Interviewer: The target is the ribosome-associated translation inhibitor RaiA from Sphingobacteriales bacterium UPWRP_1: MKITIQSVQFTAAQPLLDFVERKVSKLGLYFDRITDAEVYLTLDNKSSHIKDKVAKIKLNLPGEQMIATETNKVFEEAVDAAVESLKKQIERYKDKIRQQ

The starting nanobody, numbered sequentially along its chain, is: QVQLVESGGGSVQAGGSLRLSCAASGQISGIQFMGWFRQAPGKEREGVAALFLADGSFYYADSVKGRFTVSLDNAKNTVYLQMNSLKPEDTALYYCAALVLLSEIPNKVTYEFYWGQGTQVTVSA

Structure prediction before any mutation:
Amino acid sequence: MKITIQSVQFTAAQPLLDFVERKVSKLGLYFDRITDAEVYLTLDNKSSHIKDKVAKIKLNLPGEQMIATETNKVFEEAVDAAVESLKKQIERYKDKIRQQ
Amino acid sequence: QVQLVESGGGSVQAGGSLRLSCAASGQISGIQFMGWFRQAPGKEREGVAALFLADGSFYYADSVKGRFTVSLDNAKNTVYLQMNSLKPEDTALYYCAALVLLSEIPNKVTYEFYWGQGTQVTVSA
């Protein structure tokens, strides 16, 4: 599994990068069919809302893709929410494969 | 480039113990975590246990909690998996894995998993 973390138009601090890396690599421990994980951390410049930290996590699998996008006041909470969404998608995928 | 060499696999009766070792060599300064995966015949590979080097935190699969312990000898760059109270369902090929930092670009960081060759663990009923 390859993990890419990209911060768009800002520089992510090392503690944020370590947090994201840990959360995403745990998905790989949870589900080994992930070939690539792409994380995009962006600021929503078109919104004046307090919740303007966007985390998008894209997981690539053989023949399939899973995406979660979450917005929060801090990136860590957006990343946590995105990871929880992906865990649910992984469970549905696992259930689908088990019935086949 | 990181090379991982596993050792310590073998056969044991149920209830027994084994200790696996994984020595890392090469460009080891980029390693972010080290851990263990396993694959039983006809099953998907699953994560077993890992140590995250940045904060010293651990991961354990629910099926091994309380029975398996991962540890690091930092001087030897070697991670261990102590496996106690082994069950027949623990029979698998055990892989060492390391997550390594590849990218040097400030706004884009890339990591990649490196894998060992695997060591067989067989638990007889």

Designer: Every structure and binding outcome here is a computational prediction, with no assay behind it.

Interviewer: The binder's D55, in CDR2, forms a salt bridge with the target's helix residue R22. Does D55->N weaken the interaction?

Designer: No, the predicted interaction is essentially unaffected. Neutral asparagine still rests against R22, so the charge seems dispensable. The starting design remains the baseline.

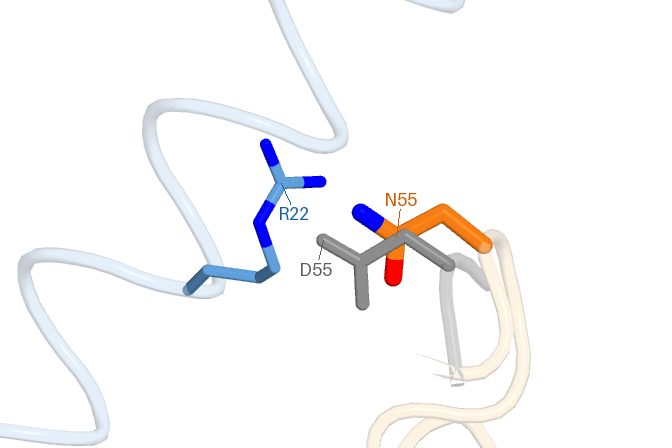
D55->N beside target R22, with the old side chain gray, the new one orange and target residues blue. Dashes in these pictures mark polar contacts in a single prediction; the text follows the consensus of the predictions, so the two can differ.

Interviewer: In CDR1, F33 lies against target S25 and L29, while E112 in CDR3 only grazes target M1 and K2. Judge F33->M + E112->D: does binding drop?

Designer: No, predicted binding climbs sharply, and this becomes the baseline. M33 makes no steady target contact, and binder F113 loses its backbone hydrogen bond to M1. But D112 settles against K2, and binder V109 now packs against target I5. The shorter acid may fit the target's N-terminal strand better, though this mutant cannot separate the substitutions.

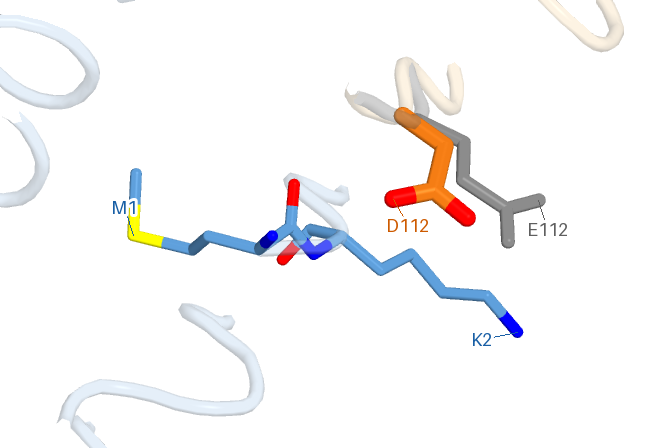
E112->D with target M1 and K2.

Interviewer: Binder S57 brushes R22, Y59 touches L29 and D112 touches K2. Y111 pairs with the backbone of target I3 and packs against I3, I5 and E21. S57->T + Y59->F + Y111->R + D112->E: gain, loss, or wash?

Designer: A predicted loss. T57 stays marginal and F59 adds contact with target Y30. R111 forms a salt bridge with E21 but gives up packing on I3 and I5, while E112 hardly reaches K2. The new charge pair may not repay the lost hydrophobic contact, but the blame could be shared.

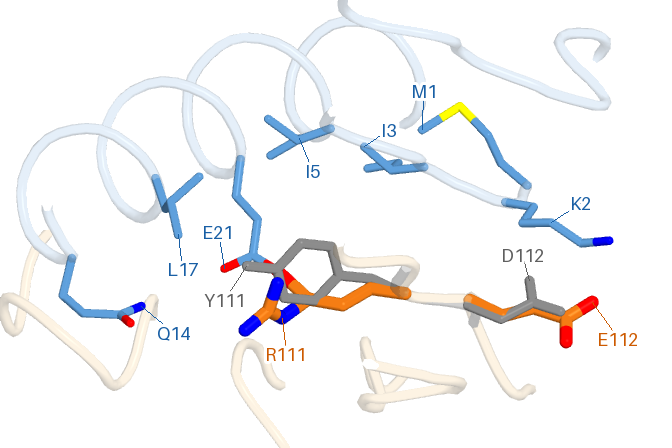
Y111->R + D112->E with target M1, K2, I3, I5 and E21.

Interviewer: F52 in CDR2 sits against R22 and K26 on the target helix. Does F52->W weaken the interaction?

Designer: No, the modelled interaction tightens, giving a new baseline. Tryptophan keeps those contacts, reaches L29 and hydrogen-bonds to E21 and S25. A larger ring with an NH donor probably suits this partly polar, partly greasy surface.

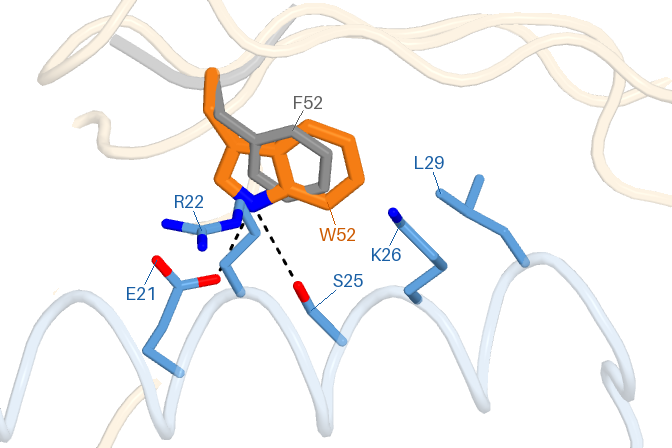
F52->W with target E21, R22, S25, K26 and L29.

Interviewer: In CDR3, L99 touches target I3 and E21, V109 touches I5 and L17, and T110 touches K2. D112 now also hydrogen-bonds to K2's backbone. Does binding drop with L99->F + V109->I + T110->S + D112->E?

Designer: Yes, it drops steeply in the prediction. F99 adds contact with S25 and S110 hydrogen-bonds to target T4, but I109 loses L17, and both S110 and E112 largely let go of K2. Extra bulk at 99 and 109 may disturb a close fit, though neither substitution is isolated.

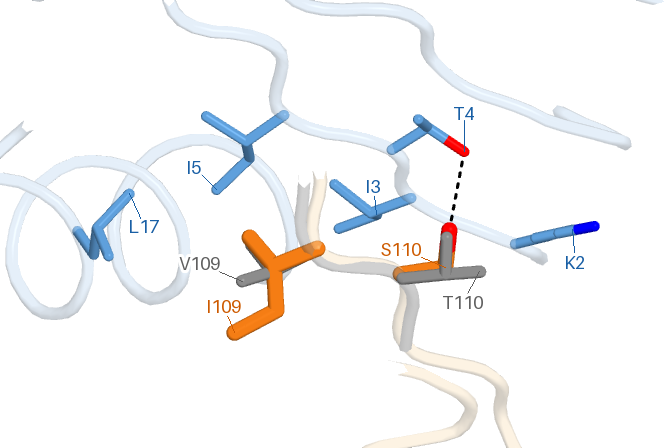
V109->I + T110->S with target K2, T4, I5 and L17.

Interviewer: What about T110->V alone, where threonine leans on target K2: gain, loss, or wash?

Designer: A computed wash, so the baseline stands. Valine has a similar shape and keeps the K2 contact, suggesting the hydroxyl is unnecessary. Binder W52 loses its hydrogen bond to S25 without evident cost.

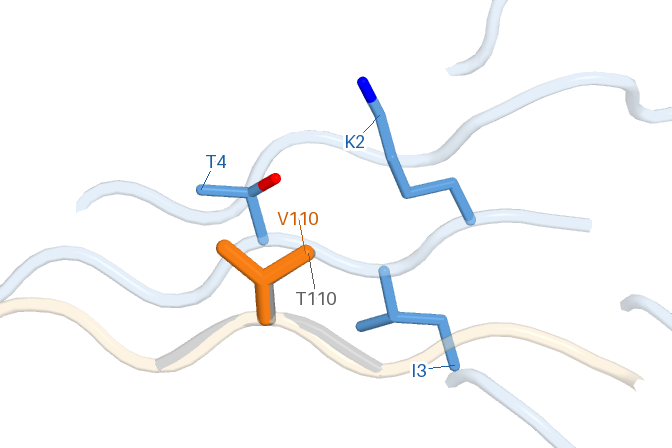
T110->V with target K2, I3 and T4.

Interviewer: Binder Y59 covers target K26 and L29, and N107 hydrogen-bonds to target S7, including backbone to backbone. Does Y59->A + N107->V weaken the interaction?

Designer: Yes, the prediction is much weaker. Alanine scarcely reaches the helix, and valine keeps only the backbone pairing with S7. The binder's framework G47 also loses its backbone bond to L29, and V109 its packing on I5. Either the missing ring or the missing amide could be responsible.

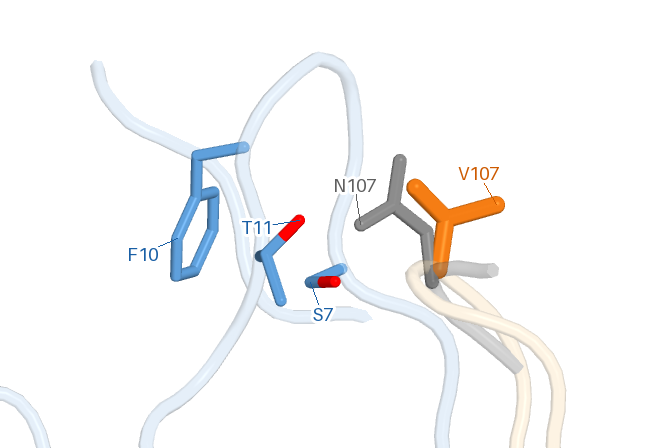
N107->V with target S7, F10 and T11.

Interviewer: Binder S57 has only a glancing contact with R22, and T110 rests on K2. Judge S57->R + T110->I: does binding drop?

Designer: No, predicted binding holds steady, and the baseline stays. I110 keeps the K2 contact. R57 packs against R22 but brings like charges together, so the effects may cancel.

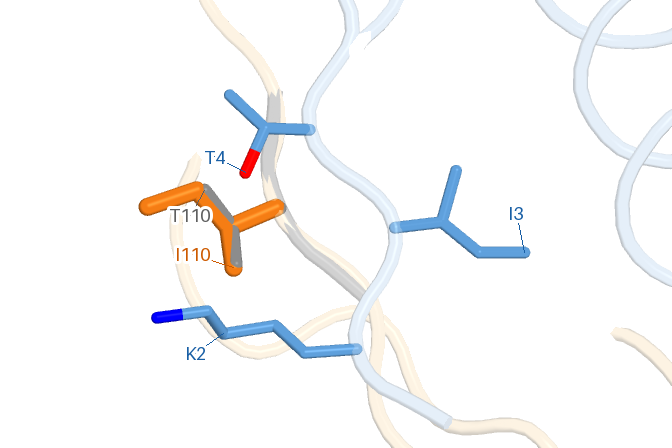
T110->I with target K2, I3 and T4.

Interviewer: Binder D112 packs against K2 and hydrogen-bonds to its backbone. D112->E by itself: gain, loss, or wash?

Designer: A loss in the model. Glutamate only skims M1 and K2, and F113 regaining its backbone bond to M1 does not compensate. The charge is unchanged, so aspartate's shorter reach is the likely advantage. This may also explain part of the earlier losses involving E112.

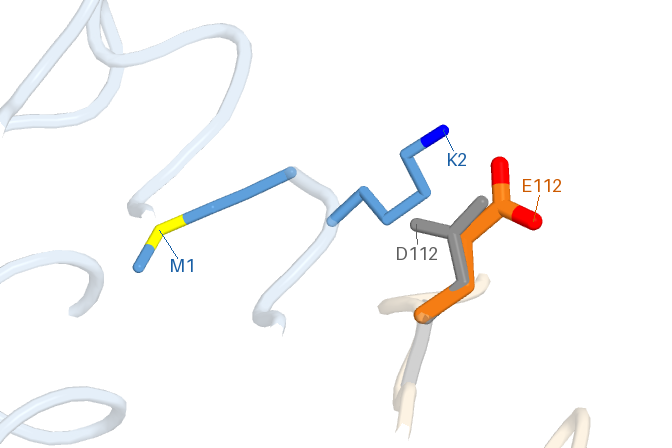
D112->E with target M1 and K2.

Interviewer: Binder A50 touches L29, D55 pairs with R22, Y59 covers K26 and L29, and L99 meets I3 and E21. Does A50->Y + D55->Y + Y59->N + L99->Y weaken the interaction?

Designer: Yes, predicted binding is far weaker. The complex has no reliable arrangement, so there are no new contacts to interpret. Several added tyrosines could crowd the helix, and losing the ring at 59 could hurt too.

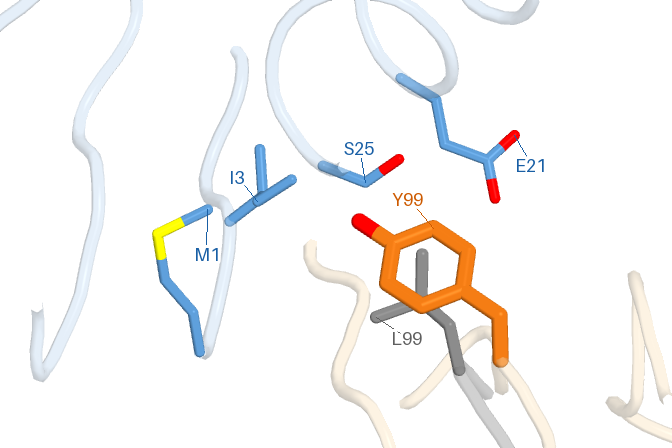
L99->Y with target M1, I3, E21 and S25.

Interviewer: Binder D55 pairs with R22, N107 bonds to S7, K108 touches target T4 and Q6, and Y111 covers I3, I5 and E21. Does binding drop with D55->N + N107->R + K108->R + Y111->L?

Designer: Yes, computed binding drops. R107 reaches target Q9 and F10 but keeps only the backbone pairing with S7, and R108 hydrogen-bonds to Q6. N55 hardly meets R22, L111 misses I5, and binder W52 and L99 lose contacts with E21. Leucine may underfill the space between strand and helix, though other substitutions could contribute.

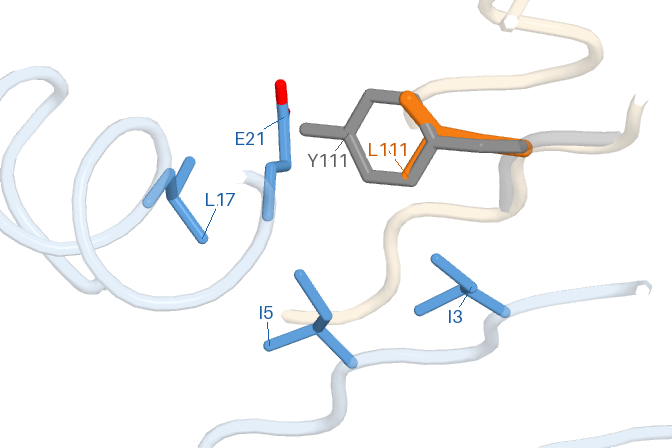
Y111->L with target I3, I5, L17 and E21.

Interviewer: Take binder D55, with its salt bridge to R22, and L99, against I3 and E21. D55->A + L99->Y: gain, loss, or wash?

Designer: A large predicted loss. A55 still touches R22. Y99 adds contact with S25 and a hydrogen bond to M1's backbone, while binder F113 loses its packing on M1. Since removing the charge at 55 was tolerated before, I suspect the ring at 99, without proof.

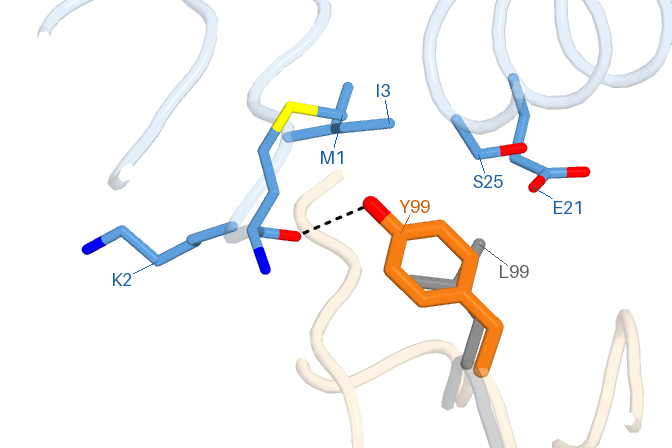
L99->Y with target M1, I3, E21 and S25.

Interviewer: A54 in CDR2 just grazes D18 on the target helix. Does A54->S weaken the interaction?

Designer: No, the modelled interaction is about the same, as serine barely meets D18 either. The position looks peripheral, and the baseline is unchanged.

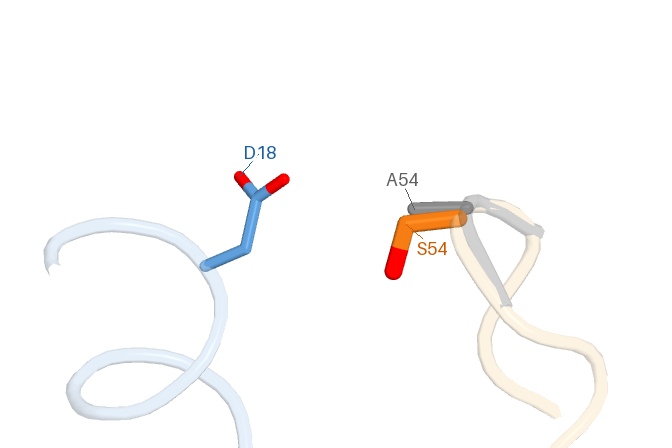
A54->S with target D18.

Interviewer: Binder Y59 lies across K26 and L29. Judge Y59->F alone: does binding drop?

Designer: No, it holds steady in the prediction, leaving the baseline in place. Phenylalanine keeps both contacts, so the ring appears to matter more than the hydroxyl.

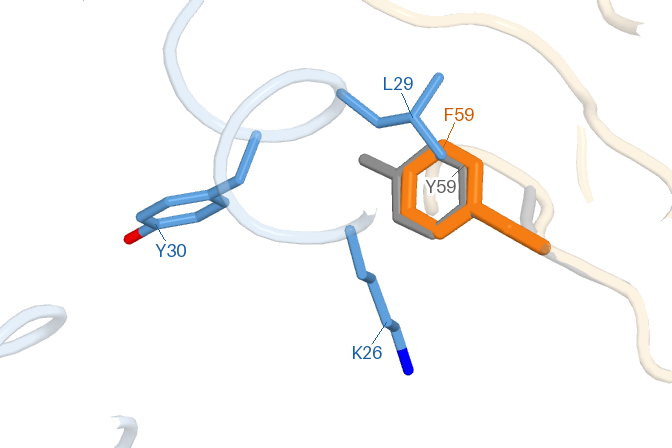
Y59->F with target K26, L29 and Y30.

Interviewer: Back to binder T110, against K2. T110->M: gain, loss, or wash?

Designer: A predicted wash, so it is not kept. Methionine touches T4 as well as K2 without benefit, suggesting a permissive position.

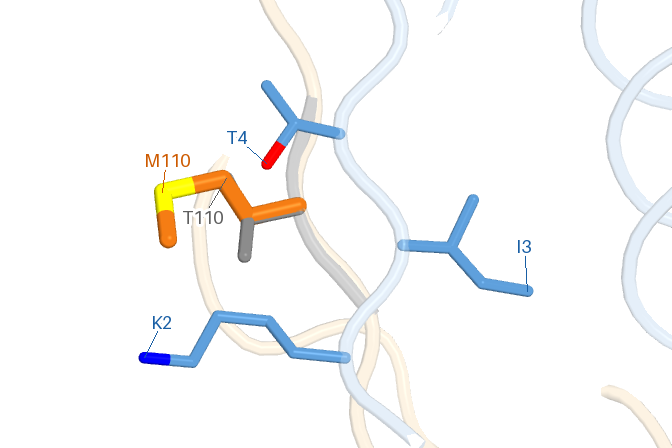
T110->M with target K2, I3 and T4.

Interviewer: Binder Y111 packs against I3, I5 and E21, and F113 against M1. Does Y111->T + F113->H weaken the interaction?

Designer: Yes, severely, according to the model. H113 stays on M1 and hydrogen-bonds to its backbone, but T111 retains only backbone pairing with I3. Binder V109 also loses its packing on I5, and W52 its bond to E21. Every replacement of Y111 has lost I5, which points to the tyrosine, although it never changes alone.

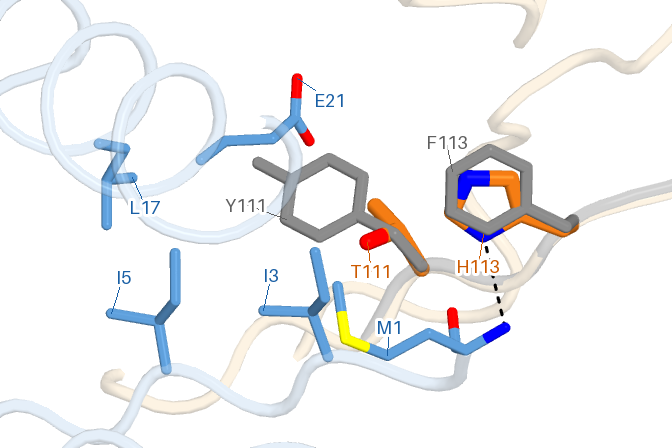
Y111->T + F113->H with target M1, I3, I5 and E21.

Interviewer: Binder A54 brushes D18, D55 pairs with R22, I105 has no steady target contact, and T110 touches K2. Does binding drop with A54->S + D55->N + I105->T + T110->V?

Designer: No, predicted binding climbs, and this becomes the baseline. S54 packs against D18 and hydrogen-bonds to R22, N55 stays against R22, and V110 against K2. T105 makes no steady contact, but neighbouring P106 gains a backbone hydrogen bond to target T11. The substitutions at 54, 55 and 110 were each neutral alone, so the gain may come from their combination or from T105 adjusting the loop.

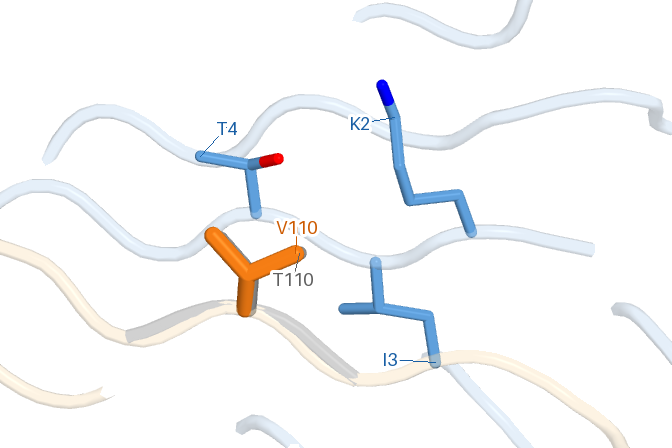
T110->V with target K2, I3 and T4.

Interviewer: Which design comes out best?

Designer: That last mutant, predicted to bind far better than the start, with a confidently modelled interface. It carries F33->M + F52->W + A54->S + D55->N + I105->T + T110->V + E112->D: QVQLVESGGGSVQAGGSLRLSCAASGQISGIQMMGWFRQAPGKEREGVAALWLSNGSFYYADSVKGRFTVSLDNAKNTVYLQMNSLKPEDTALYYCAALVLLSETPNKVVYDFYWGQGTQVTVSA

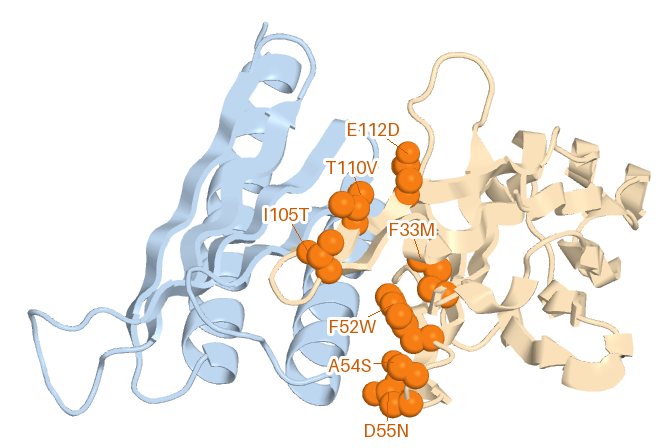
The final complex, with the target pale blue, the binder pale orange and side chains that differ from the start as orange spheres.

Interviewer: So what does this target want from a binder?

Designer: The predictions favor a CDR3 that pairs with the target's N-terminal strand through the backbones of N107, V109 and Y111, while V109, L99 and the Y111 ring pack between strand and helix. They favor short aspartate at 112 against K2. Along the helix, they favor tryptophan at 52 for packing and hydrogen bonding, and an aromatic ring at 59 over K26 and L29. The binder's framework adds F37 and G47 at L29, plus salt bridges from E44 to target R33 and R45 to target D32. Position 110 accepts threonine, valine, isoleucine or methionine, and 55 need not be charged.

The predictions argue most directly against glutamate at 112. They also disfavor rings at 99, non-aromatic residues at 59 or 111, and replacing N107, though that evidence comes only from combined substitutions.